The target is a PD(D/E)XK endonuclease domain-containing protein from Methylobacterium nodulans. The site is an exposed strand edge flanked by a hydrophobic patch and charged loops, and the binder is a 63-residue miniprotein.

Target sequence: MRVNAARDCQRGDSAEAYVTHFFLREGFDAHGTRRAAPFDHILTFEDGSMHPVLVQTKHQLHPNRGRWRFNFRCGNPRTGSGSRPYPPNAYHISACVALSIGKVLFCAGVKPYLTFTTAQFMREKAELESLHSALETIRLRSCN

Starting binder sequence: QSEYEKRLAAILASLSPSNRRQLEAIIAILKPFGPGAPVAVEREDNSIYVRIGDFEFEFRLRR

A model of the two together, with the target as the first chain:
Amino acid sequence: MRVNAARDCQRGDSAEAYVTHFFLREGFDAHGTRRAAPFDHILTFEDGSMHPVLVQTKHQLHPNRGRWRFNFRCGNPRTGSGSRPYPPNAYHISACVALSIGKVLFCAGVKPYLTFTTAQFMREKAELESLHSALETIRLRSCN
Amino acid sequence: QSEYEKRLAAILASLSPSNRRQLEAIIAILKPFGPGAPVAVEREDNSIYVRIGDFEFEFRLRR
Repeated sequence: MRVNAARDCQRGDSAEAYVTHFFLREGFDAHGTRRAAPFDHILTFEDGSMHPVLVQTKHQLHPNRGRWRFNFRCGNPRTGSGSRPYPPNAYHISACVALSIGKVLFCAGVKPYLTFTTAQFMREKAELESLHSALETIRLRSCN
Repeated sequence: QSEYEKRLAAILASLSPSNRRQLEAIIAILKPFGPGAPVAVEREDNSIYVRIGDFEFEFRLRR
């Protein structure tokens, strides 16, 4: 099935909006980026418990044989520089949006590829638990 | 002191302590991504728009 390029951009915007909604619904202070950034959201913590956290969002509309694959690479495979991984520390959390089922999973770190099953997305409280786990991982790394 | 630094100082001074602390923390973590680039800020309604080099974000003020 072919997907229109403009429709793909709208789906990306929808995924970022879902993550904004999720952060605000769950009581986080979230701020959006607008241009050429290797992240889409900035989380801040009013109590100073953590430094700001940078979040990069990717989406997939439908699974392939029960698996959701998220490609956290930058650039355009058709340009001279091609598709490439983000540099280390370009962001702190990878947010993976399964659009057709309206779910997100969070993973700490810059990782070029992440794969999840539908069952992982559908587990009770998976979204918030994955975010808390990612934040705790970042918090523990900053204690060194 | 550049005109960018003067505007940033003025906007920070206009913020609540909580908003100022949070915005300063974001700027501090982002400055290394644009070394030498000025921090350009503009306030519009309930938002502060910030640009550092190629990065641009919208900071939403807490009420």

The binder's third strand pairs with target G32 and R34, while its second helix lies across target I42, T44 and P52. All structures and changes in binding described here are computed, with no laboratory measurement. Each mutant is compared with the parent sequence, meaning the best design up to that point.

## Y49→F and F55→Y

Together, Y49→F and F55→Y are predicted to leave binding essentially unchanged, and the parent sequence stays. Binder position 49 rests against target R34 with or without its hydroxyl. Binder Y55 keeps the contacts with target A37 and P38 and adds F39, to no evident advantage.

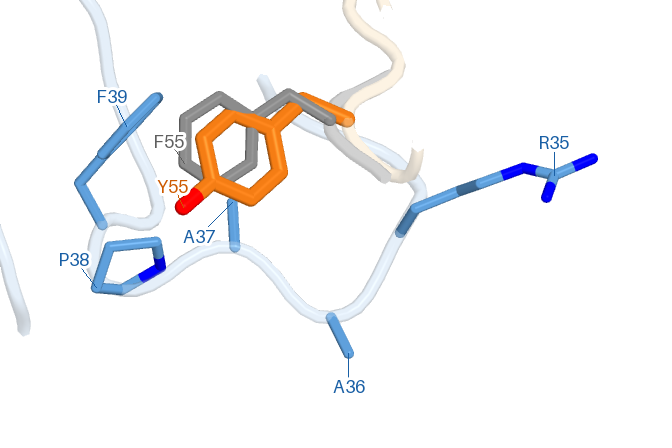
Binder F55→Y beside target A37, P38 and F39, with the old side chain gray, the new one orange and target residues blue. Throughout, dashed lines are the polar contacts of just the one model drawn; the description keeps to bonds found in a majority of the models.

## S18→T and R62→S

The mutant carrying S18→T and R62→S is predicted to diminish binding and is dropped. In the parent sequence, S18 grazes target E46, and R62 forms a salt bridge with target D29. The mutant cannot be placed reliably; losing the positive charge is a plausible cause, although neither swap is tested alone.

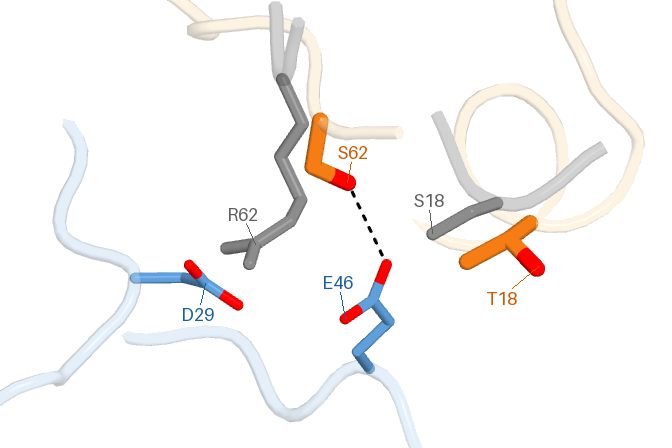
Binder R62→S and S18→T near target D29 and E46.

## Q22→N and R62→K

Pairing Q22→N with R62→K is predicted to destabilize the complex, so neither is kept. Binder Q22 hydrogen-bonds to target T44 and lies against target E46. Lysine preserves the charge at position 62, so suspicion falls on the shorter reach of asparagine, but no dependable structure emerges to confirm this.

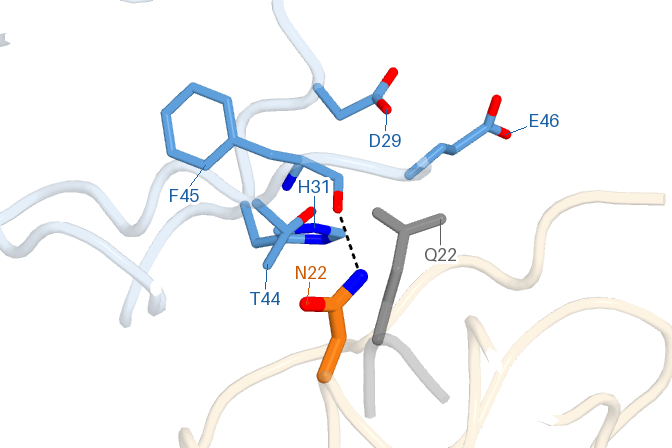
Binder Q22→N beside target T44 and E46.

## Q22→M

On its own, Q22→M is predicted to diminish binding, and the parent sequence stands. Methionine cannot reproduce glutamine's hydrogen bond to target T44. That loss may matter in this sequence background, though the mutant's position on the target is uncertain.

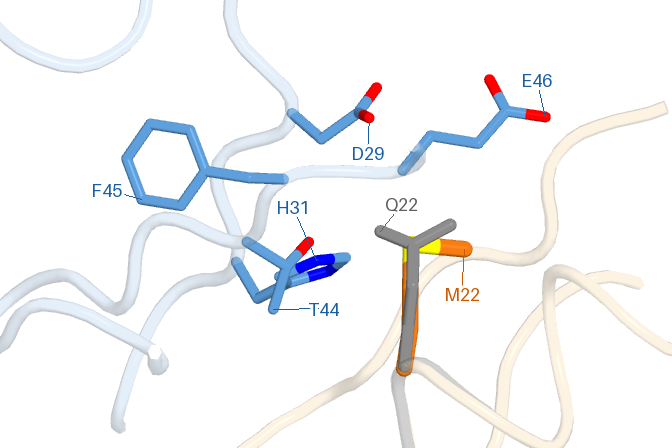
Binder Q22→M, laid onto the parent's pose, near target T44 and E46.

## E56→I

The E56→I swap is predicted to destabilize the complex and is discarded. Binder E56 pairs through its backbone with target R34 and forms a salt bridge with target R35. The mutant has no well-defined docking, but a hydrophobic side chain presumably suits these arginines less well than a carboxylate does.

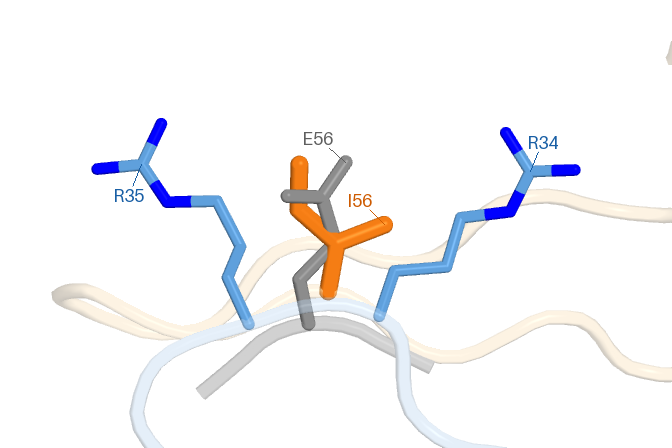
Binder E56→I beside target R34 and R35.

## F33→Y

Predicted binding holds steady with F33→Y, which is not adopted. Binder F33 rests on target L54 and A90, whereas tyrosine hydrogen-bonds to the backbone of target N89. The exchange of nonpolar contact for a polar bond appears roughly even.

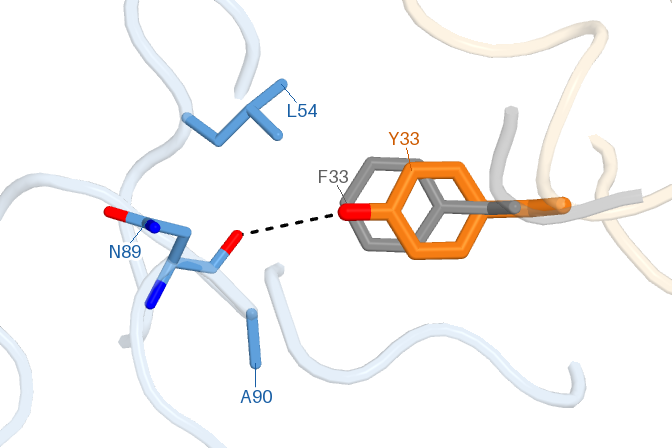
Binder F33→Y among target L54, N89 and A90.

## I11→V and R62→K

Combining I11→V with R62→K is predicted to boost binding, and this mutant becomes the parent sequence. Where arginine pairs only with target D29, binder K62 forms salt bridges with both D29 and E46 of the target. Binder position 11, in the first helix, makes no lasting target contact as either residue. Lysine offers the visible explanation, but an indirect contribution from valine remains possible.

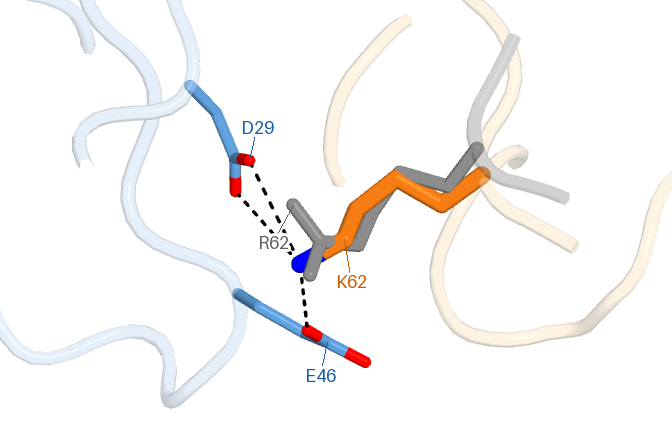
Binder R62→K with target D29 and E46.

## F59→Q

F59→Q is predicted to diminish binding sharply and is rejected. Binder F59, on the pairing strand, lies against target H31. Glutamine lacks the broad aromatic face that probably supports this contact, and the mutant yields no trustworthy bound structure.

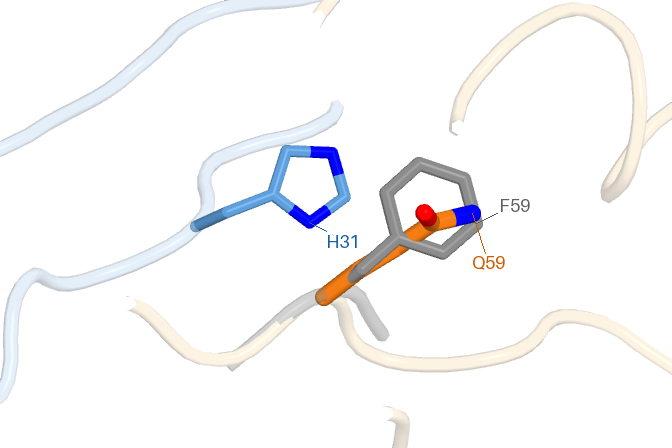
Binder F59→Q next to target H31.

## F33→M

The F33→M swap is predicted to stabilize the complex and joins the parent sequence. Phenylalanine presses on target F39, L54 and A90, while methionine only brushes these and N89. Meanwhile, binder I29 gains contact with target L54. The flexible side chain may let the helix settle differently, since its own contacts do not explain the gain.

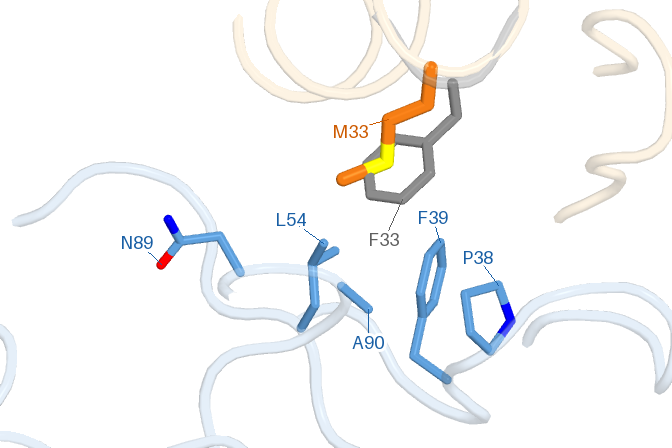
Binder F33→M near target F39, L54, N89 and A90.

## Q22→M and E58→S

A mutant with Q22→M and E58→S is predicted to destabilize the complex greatly and goes no further. Methionine again forfeits the hydrogen bond to target T44. Binder E58 bonds to target G32 through its backbone, which serine could also do. Without a reliable structure, the size of the loss is unexplained.

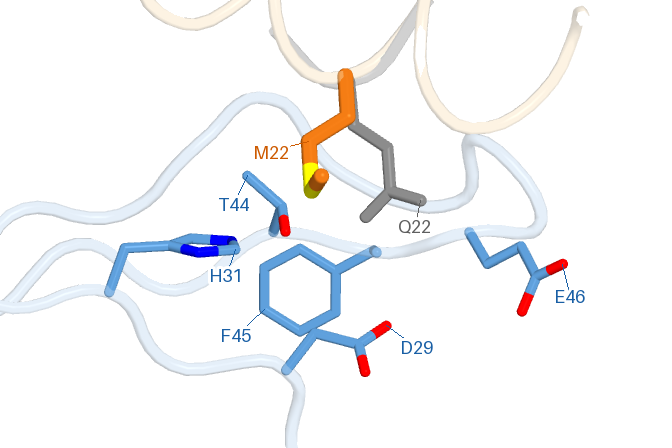
Binder Q22→M, superimposed on the parent's pose, beside target T44 and E46.

## S18→R

S18→R is predicted to diminish binding severely, so serine stays. In the parent sequence, S18 now hydrogen-bonds to target E46. Arginine makes a salt bridge there instead, but binder Q22 trades its packing against target E46 for a hydrogen bond to target D29, and binder R60 loses its backbone hydrogen bond to target H31. The bulkier residue seems to cost its neighbours more than the charge pair returns.

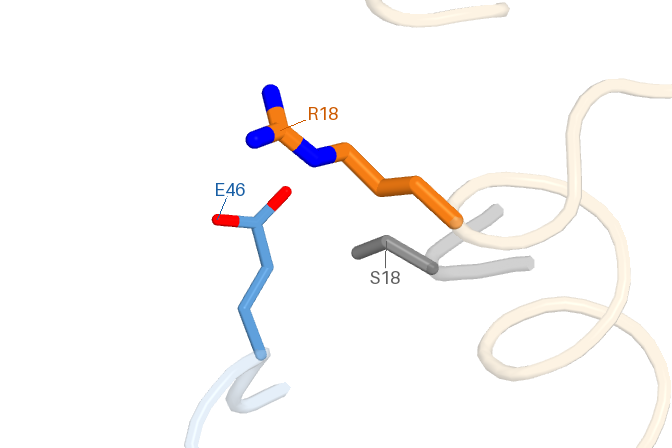
Binder S18→R beside target E46.

## I26→S and K62→E

Introducing I26→S with K62→E is predicted to destabilize the complex markedly, and both are abandoned. Binder I26 covers target I42, T44 and P52, while binder K62 pairs with target D29 and E46. No convincing arrangement is found for the mutant. Lost hydrophobic packing, repulsion between acids, or both could be responsible.

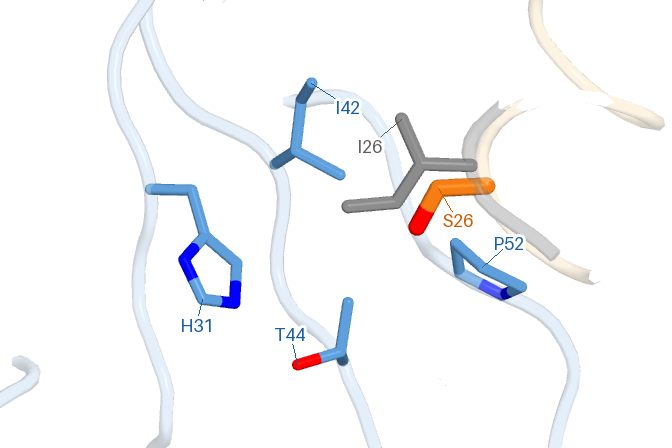
Binder I26→S near target I42, T44 and P52.

## I29→L and D54→T

The I29→L and D54→T mutant is predicted to boost binding and takes over as the parent sequence. Leucine keeps the contacts with target P52 and L54 and also reaches H92. Binder position 54 shifts from skimming target A36 to skimming R35, and binder F55 loses contact with target P38. A better fit of leucine's shape is plausible, but the swaps are not separated.

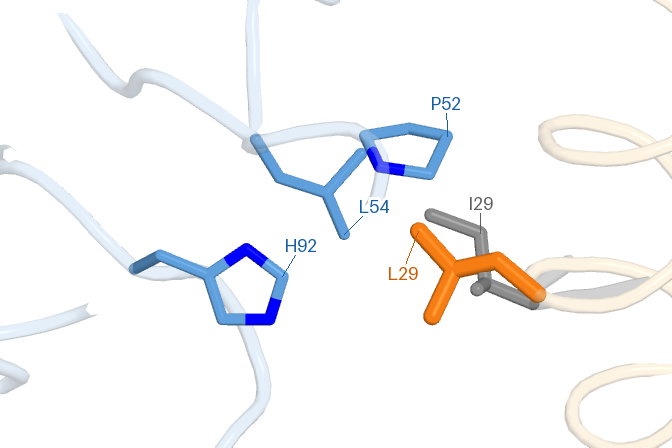
Binder I29→L with target P52, L54 and H92.

## Q22→E and E58→I

Jointly, Q22→E and E58→I are predicted to diminish binding steeply and are not retained. Binder E22 still hydrogen-bonds to target T44, but brings negative charge close to target D29 and E46. Binder I58 keeps the backbone bond to target G32 and touches R34, while binder F55 regains target P38. With the strand pairing preserved, repulsion seems the likelier cause.

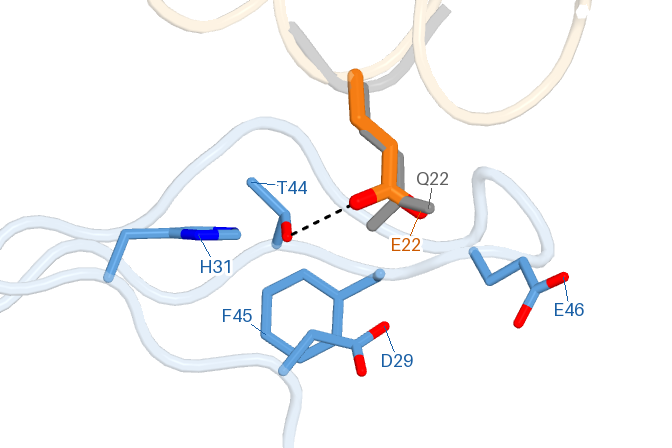
Binder Q22→E among target D29, T44 and E46.

## K62→F

K62→F makes little difference to predicted binding, and lysine remains. Phenylalanine gives up the salt bridges but lies against target L24, D29, A30 and H31. Binder R63 takes over the pairing with target D29 and E46, while binder R60 loses a hydrogen bond to the backbone of target A30. These changes appear to cancel.

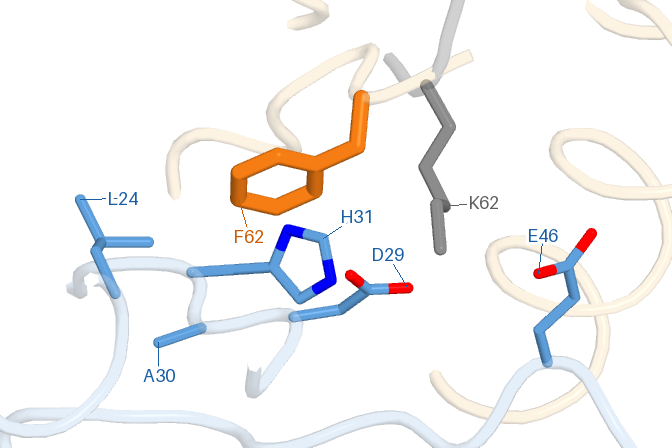
Binder K62→F near target L24, D29, A30, H31 and E46.

## Q22→M and F55→I

Q22→M combined with F55→I is predicted to stabilize the complex, and both enter the parent sequence. Binder M22 loses the hydrogen bond but extends its packing from target T44 and E46 to D29 and F45. Binder I55 keeps contact with target F39 and releases A37. Because methionine alone fares worse in the starting design, the gain may come from I55, the pair, or methionine's fit in the altered background.

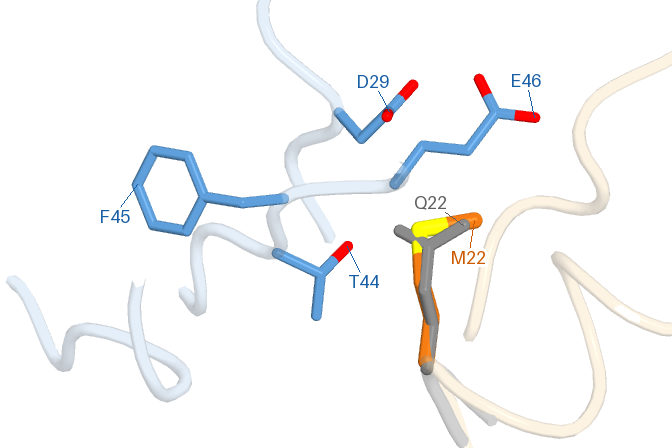
Binder Q22→M with target D29, T44, F45 and E46.

## M22→R and E56→D

The mutant bearing M22→R and E56→D is predicted to diminish binding and is set aside. Binder R22 loses target F45 and forms a salt bridge with target D29, apparently at the expense of binder K62, which loses its own bridge there. Binder S18 no longer nestles against target E46. Binder D56 keeps the backbone bond to target R34 but lacks the salt bridge to R35.

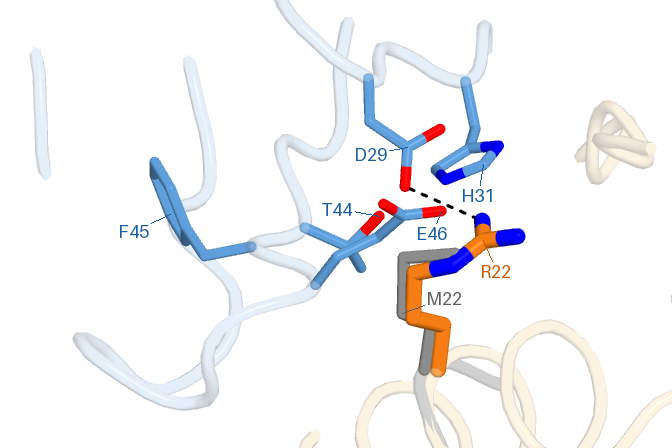
Binder M22→R near target D29, T44, F45 and E46.

## E56→D

Alone, E56→D is predicted to be about neutral for binding, leaving the parent sequence in place. Aspartate maintains the backbone pairing and forms salt bridges with target R34 and R35, so either acid seems to serve. This points to binder R22, alone or with D56, as the source of the preceding loss.

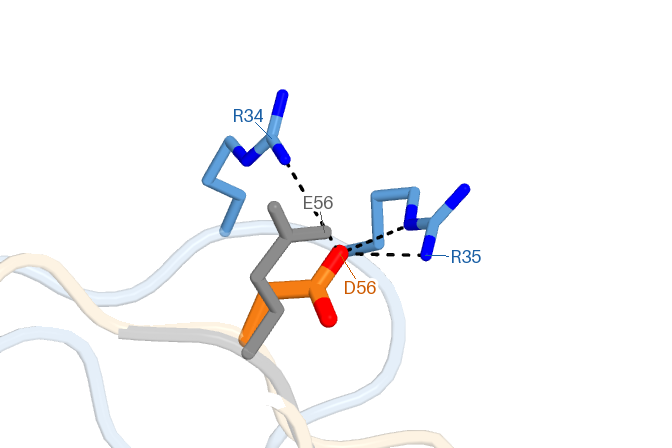
Binder E56→D beside target R34 and R35.

## The final design and what the target favors

The best design carries I11→V, Q22→M, I29→L, F33→M, D54→T, F55→I and R62→K. It is predicted to bind far better than the starting design, and its interface is modelled with confidence.

Final binder sequence: QSEYEKRLAAVLASLSPSNRRMLEAIIALLKPMGPGAPVAVEREDNSIYVRIGTIEFEFRLKR

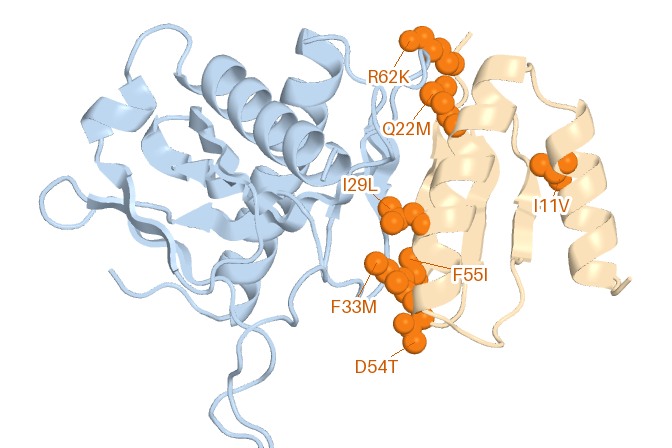
The final complex, with the target pale blue, the binder pale orange and side chains that differ from the start shown as orange spheres.

The predictions favor a binder strand whose backbone, at positions 56, 58 and 60, bonds to target R34, G32 and H31. Along it they favor an acid at 56 facing target R35 and phenylalanine at 59 against target H31, with binder I55 and F57 supplying further nonpolar contact. On the helix, hydrophobic residues at 25, 26, 29 and 30 cover the patch around target P52 and L54, and methionine is preferred to phenylalanine at 33. Near target D29 and E46, the favored arrangement is a small serine at binder position 18 and a positive charge at 62, for which binder R63 can apparently stand in. Binder position 22 depends on context, with methionine favored only alongside I55 in the later background.

The predictions argue against arginine at binder position 18, isoleucine at 56 and glutamine at 59. Less certainly, because these come from paired swaps, they also disfavor a charged residue at 22, serine at 26, replacing E58, and serine or an acid at 62.